The target is a MerR HTH family regulatory protein from Parafilimonas.

Target sequence: MENKNLVPAMVCCEHYKIELSFIHSLEQYGFIKTVRVDADEFLEEDELQTLEKFIRMHYELDINMQGIEAINFLLERVQNMKNEIAHLRSRLNVYETKSFHDNL

Starting nanobody, numbered sequentially along the chain: QVQLQESGGGLVQPGGSLRLSCAASGSISSIYTMGWYRQAPGKQRELVAAITSGGLSGYADSVKGRFTISRDNAKNTVYLQMNSLKPEDTAVYYCTAIYRGEKELYWGQGTQVTVSS

Modelled complex:
Amino acid sequence: MENKNLVPAMVCCEHYKIELSFIHSLEQYGFIKTVRVDADEFLEEDELQTLEKFIRMHYELDINMQGIEAINFLLERVQNMKNEIAHLRSRLNVYETKSFHDNL
Amino acid sequence: QVQLQESGGGLVQPGGSLRLSCAASGSISSIYTMGWYRQAPGKQRELVAAITSGGLSGYADSVKGRFTISRDNAKNTVYLQMNSLKPEDTAVYYCTAIYRGEKELYWGQGTQVTVSS
């Protein structure tokens, strides 16, 4: 199992110019995971892309946590539809390849 | 085996400055995050400043603008420049490290900083 590098939450707050309360809100909603080491909070390095997404929604687009929740729900639906399209395209490619061979 | 050696603590008057150093030995190239904690008598340890191997740093609100953390990755050494010291900065300061891929803090033995007239 791969272990991920840990970045202190205070470093994330300084780098992104965000409040720690925002990270706590994201964690409460289940949108991001934190790791508690001793008495302090850390984020895994691979969570930073996810954090950046929510930062844009909240700080750049002025979307509150309820709006972020709704958007996250819709984004999950879009991802599910993308996966279904990929599966259907894969199945169609099999049929098109098969049809090509059959016409010969 | 990781060992962290702090230096630079001491007694200083209010408004004075100190520079703490912490050198890591052992698996030097593997350290991802280094930082400083402090513990005043009767209080819980608190993270004061931290820095990643990539140079991202952060500070507790109580020390912002007064303390500066820096890191020499070639030497696996972290420094804490403490300016405008106040009596409430009096504490034992601990150097810490987190290795790449680990979720455990490694601790130094601590160095006393006392800010008093």
């Amino acid at each position: 199992m791969e272990n991920k590098n840990l970045v202190p939450a205070m470093v994330c707050c300084e780098h992104y110019k965000i409040e720690l309360s925002f990270i706590h809100s994201l964690e409460q909603y289940g949108f991001i995971k934190t790791v508690r080491v001793d008495a302090d909070e850390f984020l895994e390095e691979d969570e930073l892309q996810t954090l950046e997404k929510f930062i844009r929604m909240h700080y750049e687009l002025d979307i509150n946590m309820q709006g972020i929740e709704a958007i996250n729900f819709l984004l999950e639906r879009v991802q599910n539809m993308k996966n279904e399209i990929a599966h259907l395209r894969s199945r169609l490619n099999v049929y098109e390849t098969k049809s090509f061979h059959d016409n010969l | 085996q990781v060992q962290l050696q702090e230096s630079g603590g001491g007694l200083v008057q209010p408004g004075g400055s100190l520079r703490l150093s912490c050198a890591a030995s052992g698996s030097i190239s593997s350290i991802y995050t280094m930082g400083w904690y402090r513990q005043a008598p009767g209080k819980q340890r608190e993270l004061v400043a931290a820095i990643t191997s990539g140079g991202l740093s952060g500070y507790a609100d109580s020390v912002k603008g007064r303390f500066t953390i820096s890191r020499d990755n070639a030497k696996n050494t972290v420094y804490l420049q403490m300016n405008s010291l106040k009596p409430e900065d009096t504490a034992v300061y601990y150097c810490t490290a987190i290795y790449r891929g680990e979720k455990e803090l490694y601790w130094g033995q601590g160095t006393q900083v006392t800010v008093s007239s």

All structures and binding outcomes here are computed predictions, not measurements.

Binder Y32 lies against target N5, L6, V7 and E45 and hydrogen-bonds to E45, while binder L56 rests on target H15. What verdict would you give Y32S+L56F? Unfavourable; predicted binding goes down. The variant has no reliable modelled position. Serine probably cannot cover the surface that tyrosine does, though either substitution could be responsible.

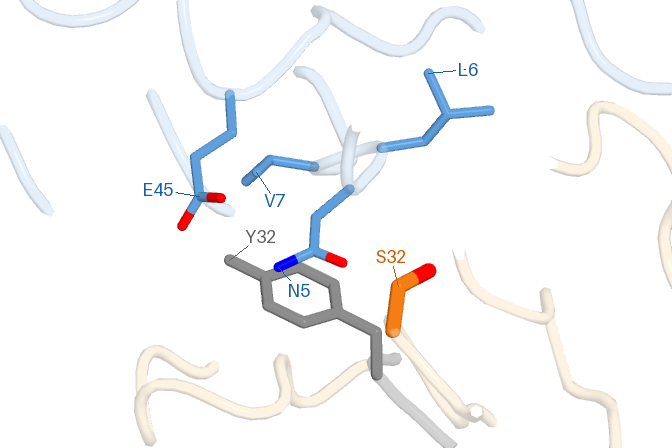
Y32S beside target N5, L6, V7 and E45, with the old side chain gray, the new one orange and target residues blue. Throughout, dashed lines are the polar contacts of just the one model drawn; the text follows the consensus of the predictions, so the two can differ.

Binder S57 and G58 graze target V11 and E14, and G58 also brushes M10. Does S57F+G58E bind more tightly or more loosely than the parent, still the starting design? Far more loosely, the prediction says. No convincing placement emerges. Both larger side chains may crowd the target helix, and glutamate could repel E14.

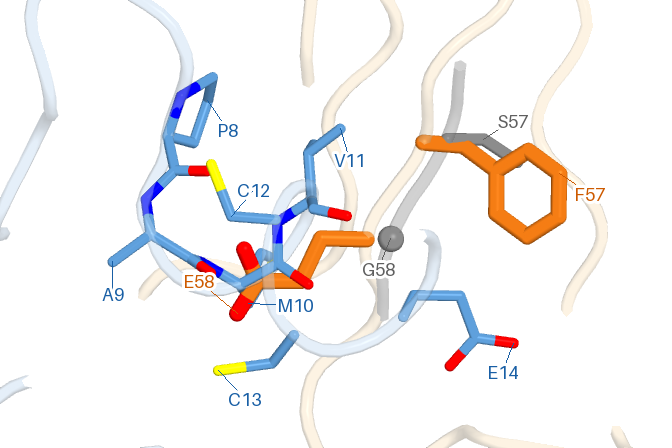
S57F+G58E overlaid on the parent's pose, beside target residues P8 through E14.

Binder A50 sits against target P8, next to the stretch that binder Y32 covers. Is Y32S+A50R worse at binding than the parent? Yes, it is predicted to be worse. Its placement is uncertain. Arginine may be too long for alanine's space, but losing the tyrosine ring could also explain the result.

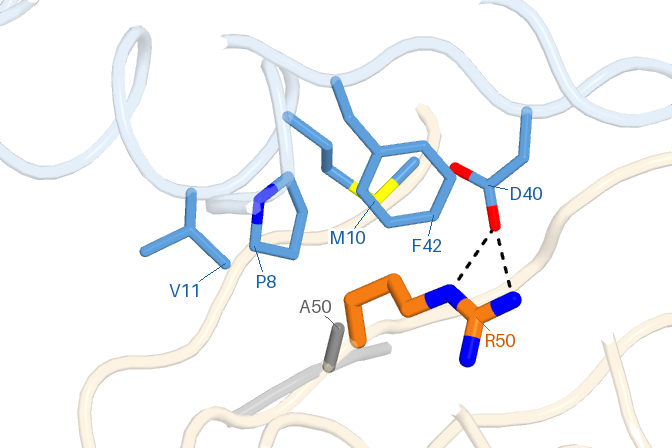
A50R beside target P8, M10, V11, D40 and F42.

Binder G54 has no lasting target contact, while K103 touches target L6 and forms a salt bridge with E44. What happens with G54S+K103Y? Predicted binding improves, and this variant becomes the parent.

Binder S54 still makes no steady contact. Y103, however, lies against target N3, K4, L6, V35 and E44, hydrogen-bonding to E44 and the K4 backbone. Binder L105 also gains contact with target D38. A broad ring with a polar tip plausibly more than repays the lost salt bridge, although K103Y is not tested alone.

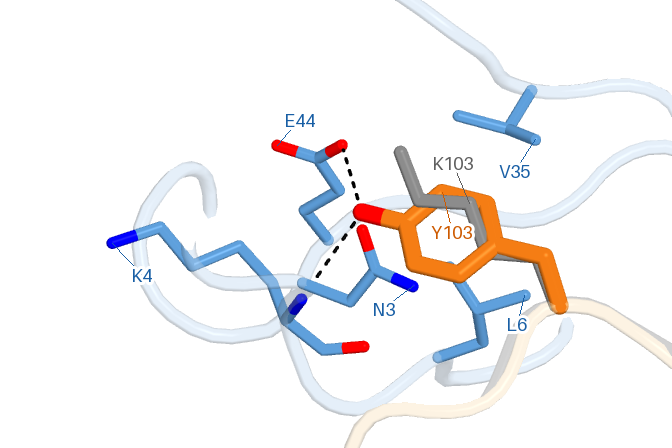
K103Y beside target N3, K4, L6, V35 and E44.

Binder Y32 still covers target N5 to V7 and E45, and binder G58 skims target M10, V11 and E14. How would you judge Y32P+G58I? Very unfavourable; predicted binding falls sharply. The complex cannot be modelled confidently. Proline removes the aromatic ring and may distort CDR1, while isoleucine may crowd the target helix.

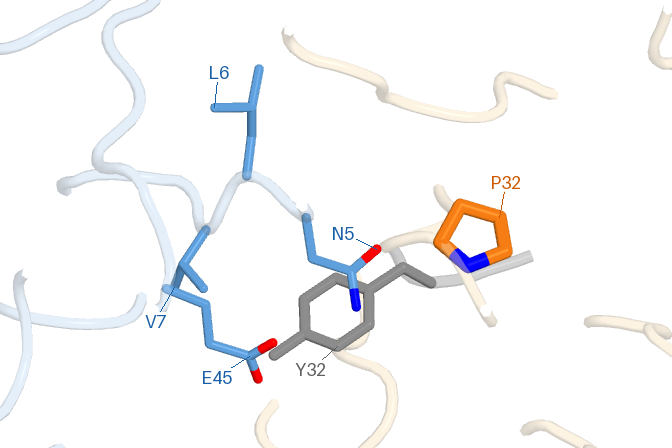
Y32P beside target N5, L6, V7 and E45.

The backbone of binder G101 hydrogen-bonds to target N3 and N5, whereas binder S57 only brushes V11 and E14. Would S57N+G101E hold the target more tightly or more loosely than the parent? Much more loosely, by prediction. No dependable pose is found. Glycine may allow a CDR3 backbone shape that glutamate cannot easily adopt, though S57N could contribute.

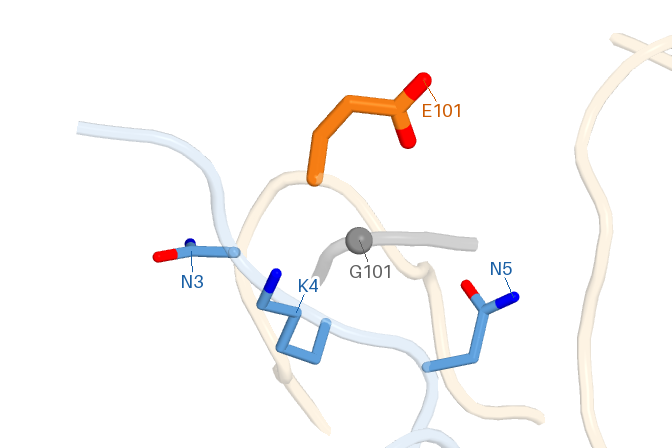
G101E overlaid on the parent's pose, beside target N3, K4 and N5.

Binder Y32 hydrogen-bonds to target E45, and binder Y59 lightly touches target M10 and E14. Is Y32F+Y59I a worse binder than the parent? No, they are predicted to be comparable, and the parent stays. Binder F32 loses the hydrogen bond but keeps its packing against target N5, L6, V7 and E45, while I59 remains marginal. This suggests that the ring at position 32 matters more than the hydroxyl.

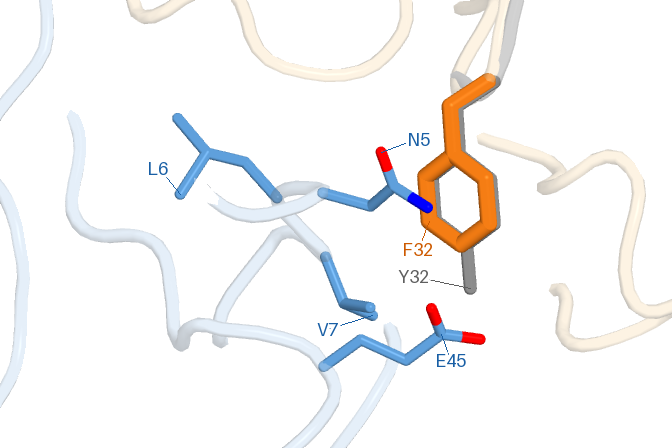
Y32F beside target N5, L6, V7 and E45.

What happens with Y32F+S57A, which removes the hydroxyl bonded to target E45 and trims a serine grazing target V11 and E14? Predicted binding is roughly unchanged, so the parent is kept. Binder F32 again preserves the packing, and A57 touches as lightly as serine does. Neither hydroxyl appears essential.

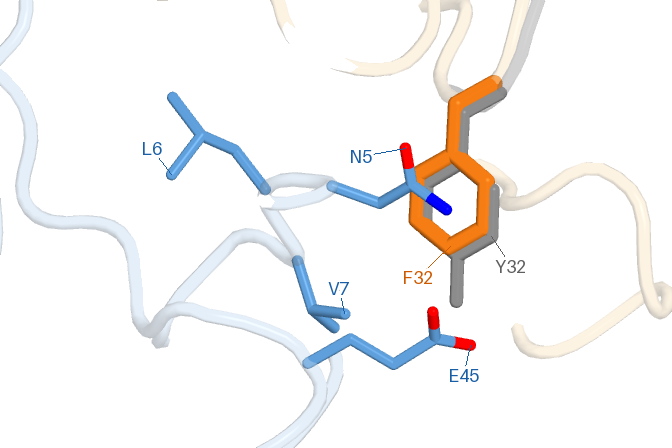
Y32F with target N5, L6, V7 and E45.

Binder Y59 skims target M10 and E14, while binder L105 rests against target V37 and D38. What is your verdict on Y59F+L105F? Strongly unfavourable; predicted binding drops a long way.

Binder F59 brushes only M10, and F105 keeps V37 but trades D38 for target F42. Binder R45 gains a salt bridge with D38 and binder L47 reaches target P8, but Y103 loses its hydrogen bond to the target K4 backbone. The bulkier ring at 105 may shift the interface at a cost that the new contacts do not cover.

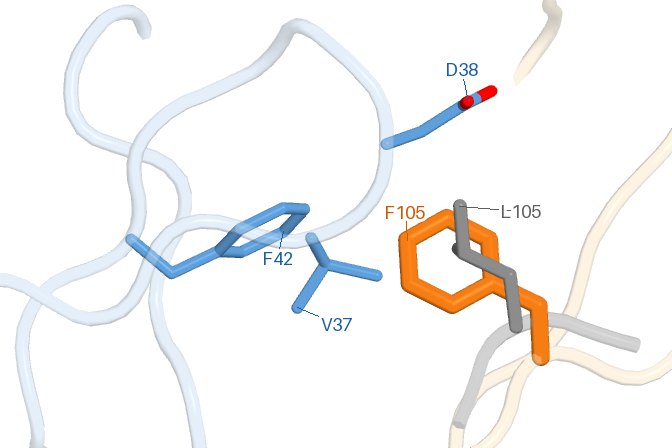
L105F beside target V37, D38 and F42.

Binder R100 leans on target N5, part of the patch under binder Y32. Does Y32T+R100Q bind more tightly or more loosely than the parent? Far more loosely, according to the prediction. Binder T32 keeps only N5, and Q100 just grazes target N3 and N5. Binder G101 loses its backbone hydrogen bonds to both, and Y103 loses contact with N3. The original side chains probably help hold CDR3 against this end of the target.

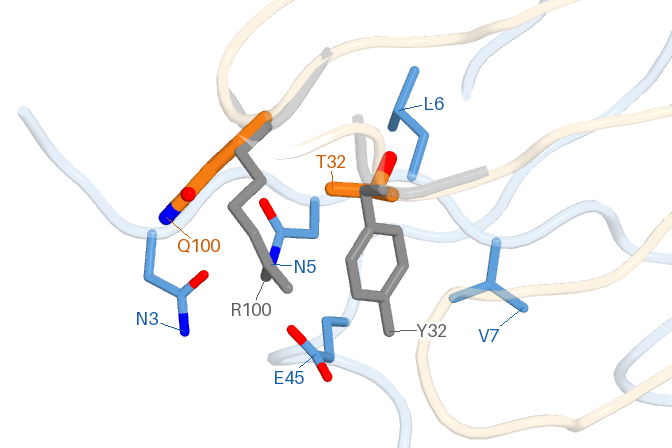
Y32T+R100Q beside target N3, N5, L6, V7 and E45.

Binder L56 contacts target H15, and binder Y103 spans target N3, K4, L6, V35 and E44. Is L56G+Y103S worse than the parent? Yes, predicted binding is weaker. Binder G56 merely brushes target V11, and S103 grazes L6 and V37 without tyrosine's hydrogen bonds. Binder L105 loses target D38, although L47 gains contact with target D40. Shrinking both side chains likely gives up too much packing.

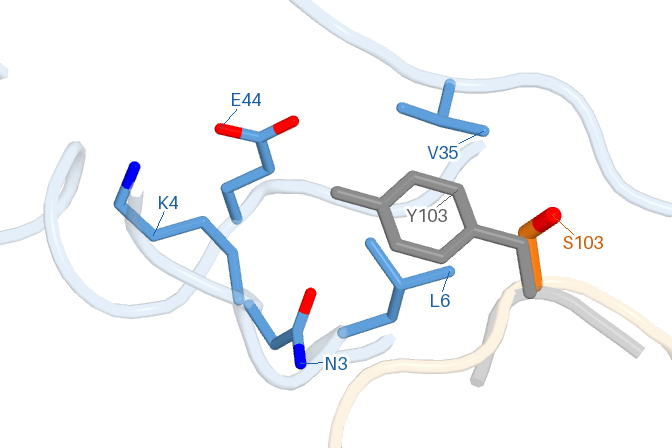
Y103S beside target N3, K4, L6, V35 and E44.

Binder G58 lies close to target M10, V11 and E14, and binder R100 touches target N5. What does G58V+R100Y do to binding? It is predicted to get much weaker. No trustworthy pose results. Every variant that enlarges G58 fares much worse, hinting at limited room, though each carries a second substitution.

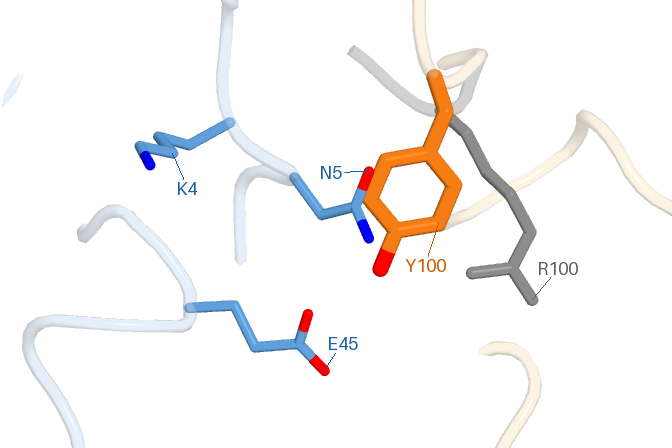
R100Y overlaid on the parent's pose, beside target K4, N5 and E45.

Binder E102 grazes target K4 and L6, and binder Y32 covers target N5 to V7 and E45. How would you rate Y32I+E102Y? Very unfavourable; predicted binding goes far down. The pose is unresolved, so contacts cannot explain this. Branched isoleucine may be a poor replacement for a flat ring, and the effect of E102Y cannot be separated.

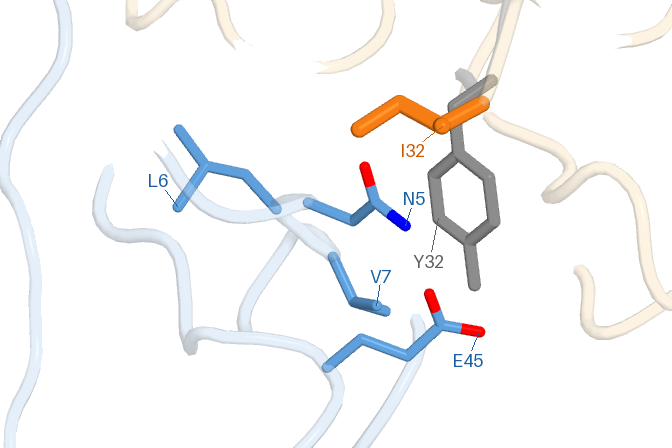
Y32I beside target N5, L6, V7 and E45.

Binder S30 makes no steady target contact, and S57 only skims target V11 and E14. Would S30G+S57A bind more tightly or more loosely than the parent? More loosely, by prediction. Contacts at both positions are unchanged, but binder Y32 no longer packs against target E45. Since S57A is tolerated alongside Y32F, a plausible cause is that glycine loosens CDR1.

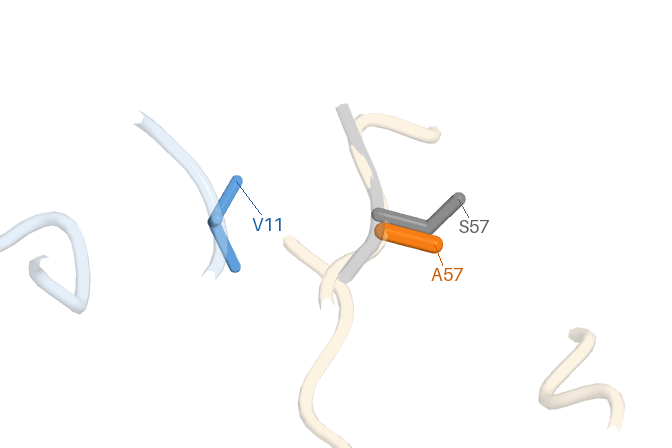
S57A beside target V11.

Binder T33 hydrogen-bonds to the target L6 backbone and touches P8, while neighbouring Y32 covers target N5 to V7 and E45. Is Y32Q+T33G worse at binding than the parent? Yes, it is predicted to be far worse. The binder cannot be placed reliably. Removing both the ring and the threonine side chain probably undermines the grip of CDR1.

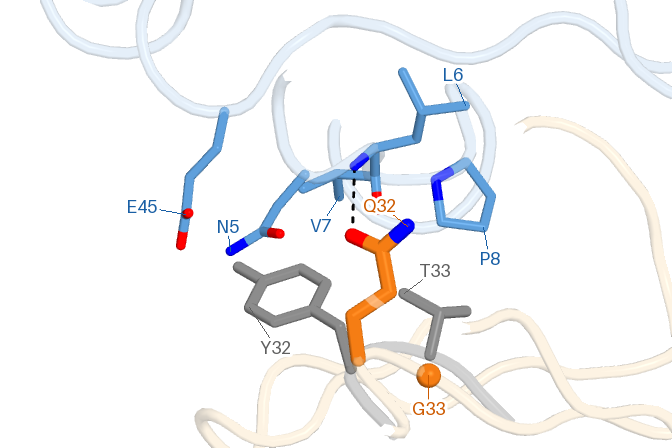
Y32Q+T33G beside target N5, L6, V7, P8 and E45.

Binder T52 rests on target V7, and binder L105 on target V37 and D38. What happens if we go with T52I+L105N? Predicted binding improves, and both substitutions are carried forward.

Binder I52 keeps the V7 contact, while N105 keeps V37 and hydrogen-bonds to D38. Binder L47, A50 and W107 gain packing against target D40, M10 and D38 respectively, although Y103 stops packing against target K4. Isoleucine plausibly suits the nonpolar valine, and asparagine offers aspartate a hydrogen-bond donor that leucine lacks. Either substitution, or both, may account for the gain.

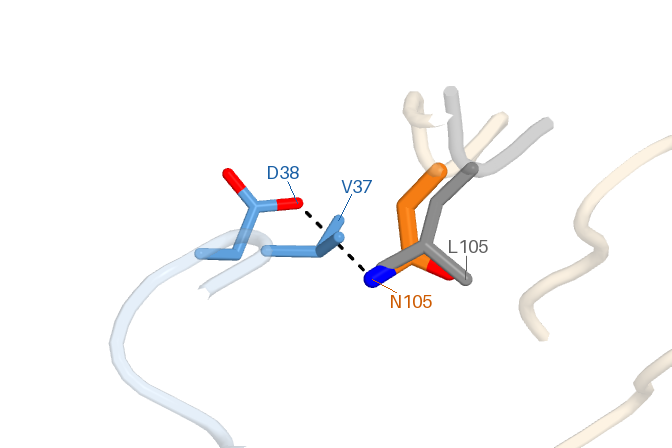
L105N beside target V37 and D38.

The best design overall is T52I+G54S+K103Y+L105N. It is predicted to bind far better than the starting nanobody, with moderate confidence in the modelled interface.

Final sequence: QVQLQESGGGLVQPGGSLRLSCAASGSISSIYTMGWYRQAPGKQRELVAAIISSGLSGYADSVKGRFTISRDNAKNTVYLQMNSLKPEDTAVYYCTAIYRGEYENYWGQGTQVTVSS

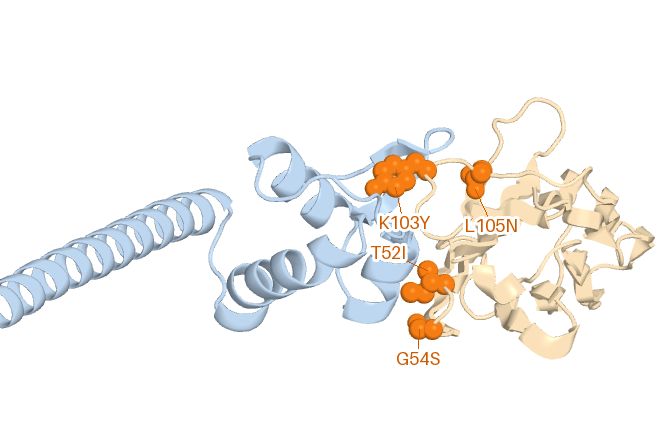
The final complex, with the target pale blue, the binder pale orange and side chains that differ from the start as orange spheres.

The predictions favour a binder that grips target N3 to P8 with both CDR1 and CDR3. That means tyrosine or phenylalanine at binder position 32, hydrogen bonds from T33 and the G101 backbone, R100 against target N5, and a tyrosine at 103 that also reaches target V35 and E44. They also favour the pairing of nonpolar I52 against target V7 with polar N105 beside target D38. Binder Y37, L47 and W107 support the interface around target D38 and D40, while L56 and I98 supply nonpolar packing against target H15 and F42.

Judging from paired substitutions, the predictions disfavour losing the ring at binder position 32 or 103, enlarging A50, G58 or G101, putting phenylalanine at 105, and introducing glycine at 30 or 33.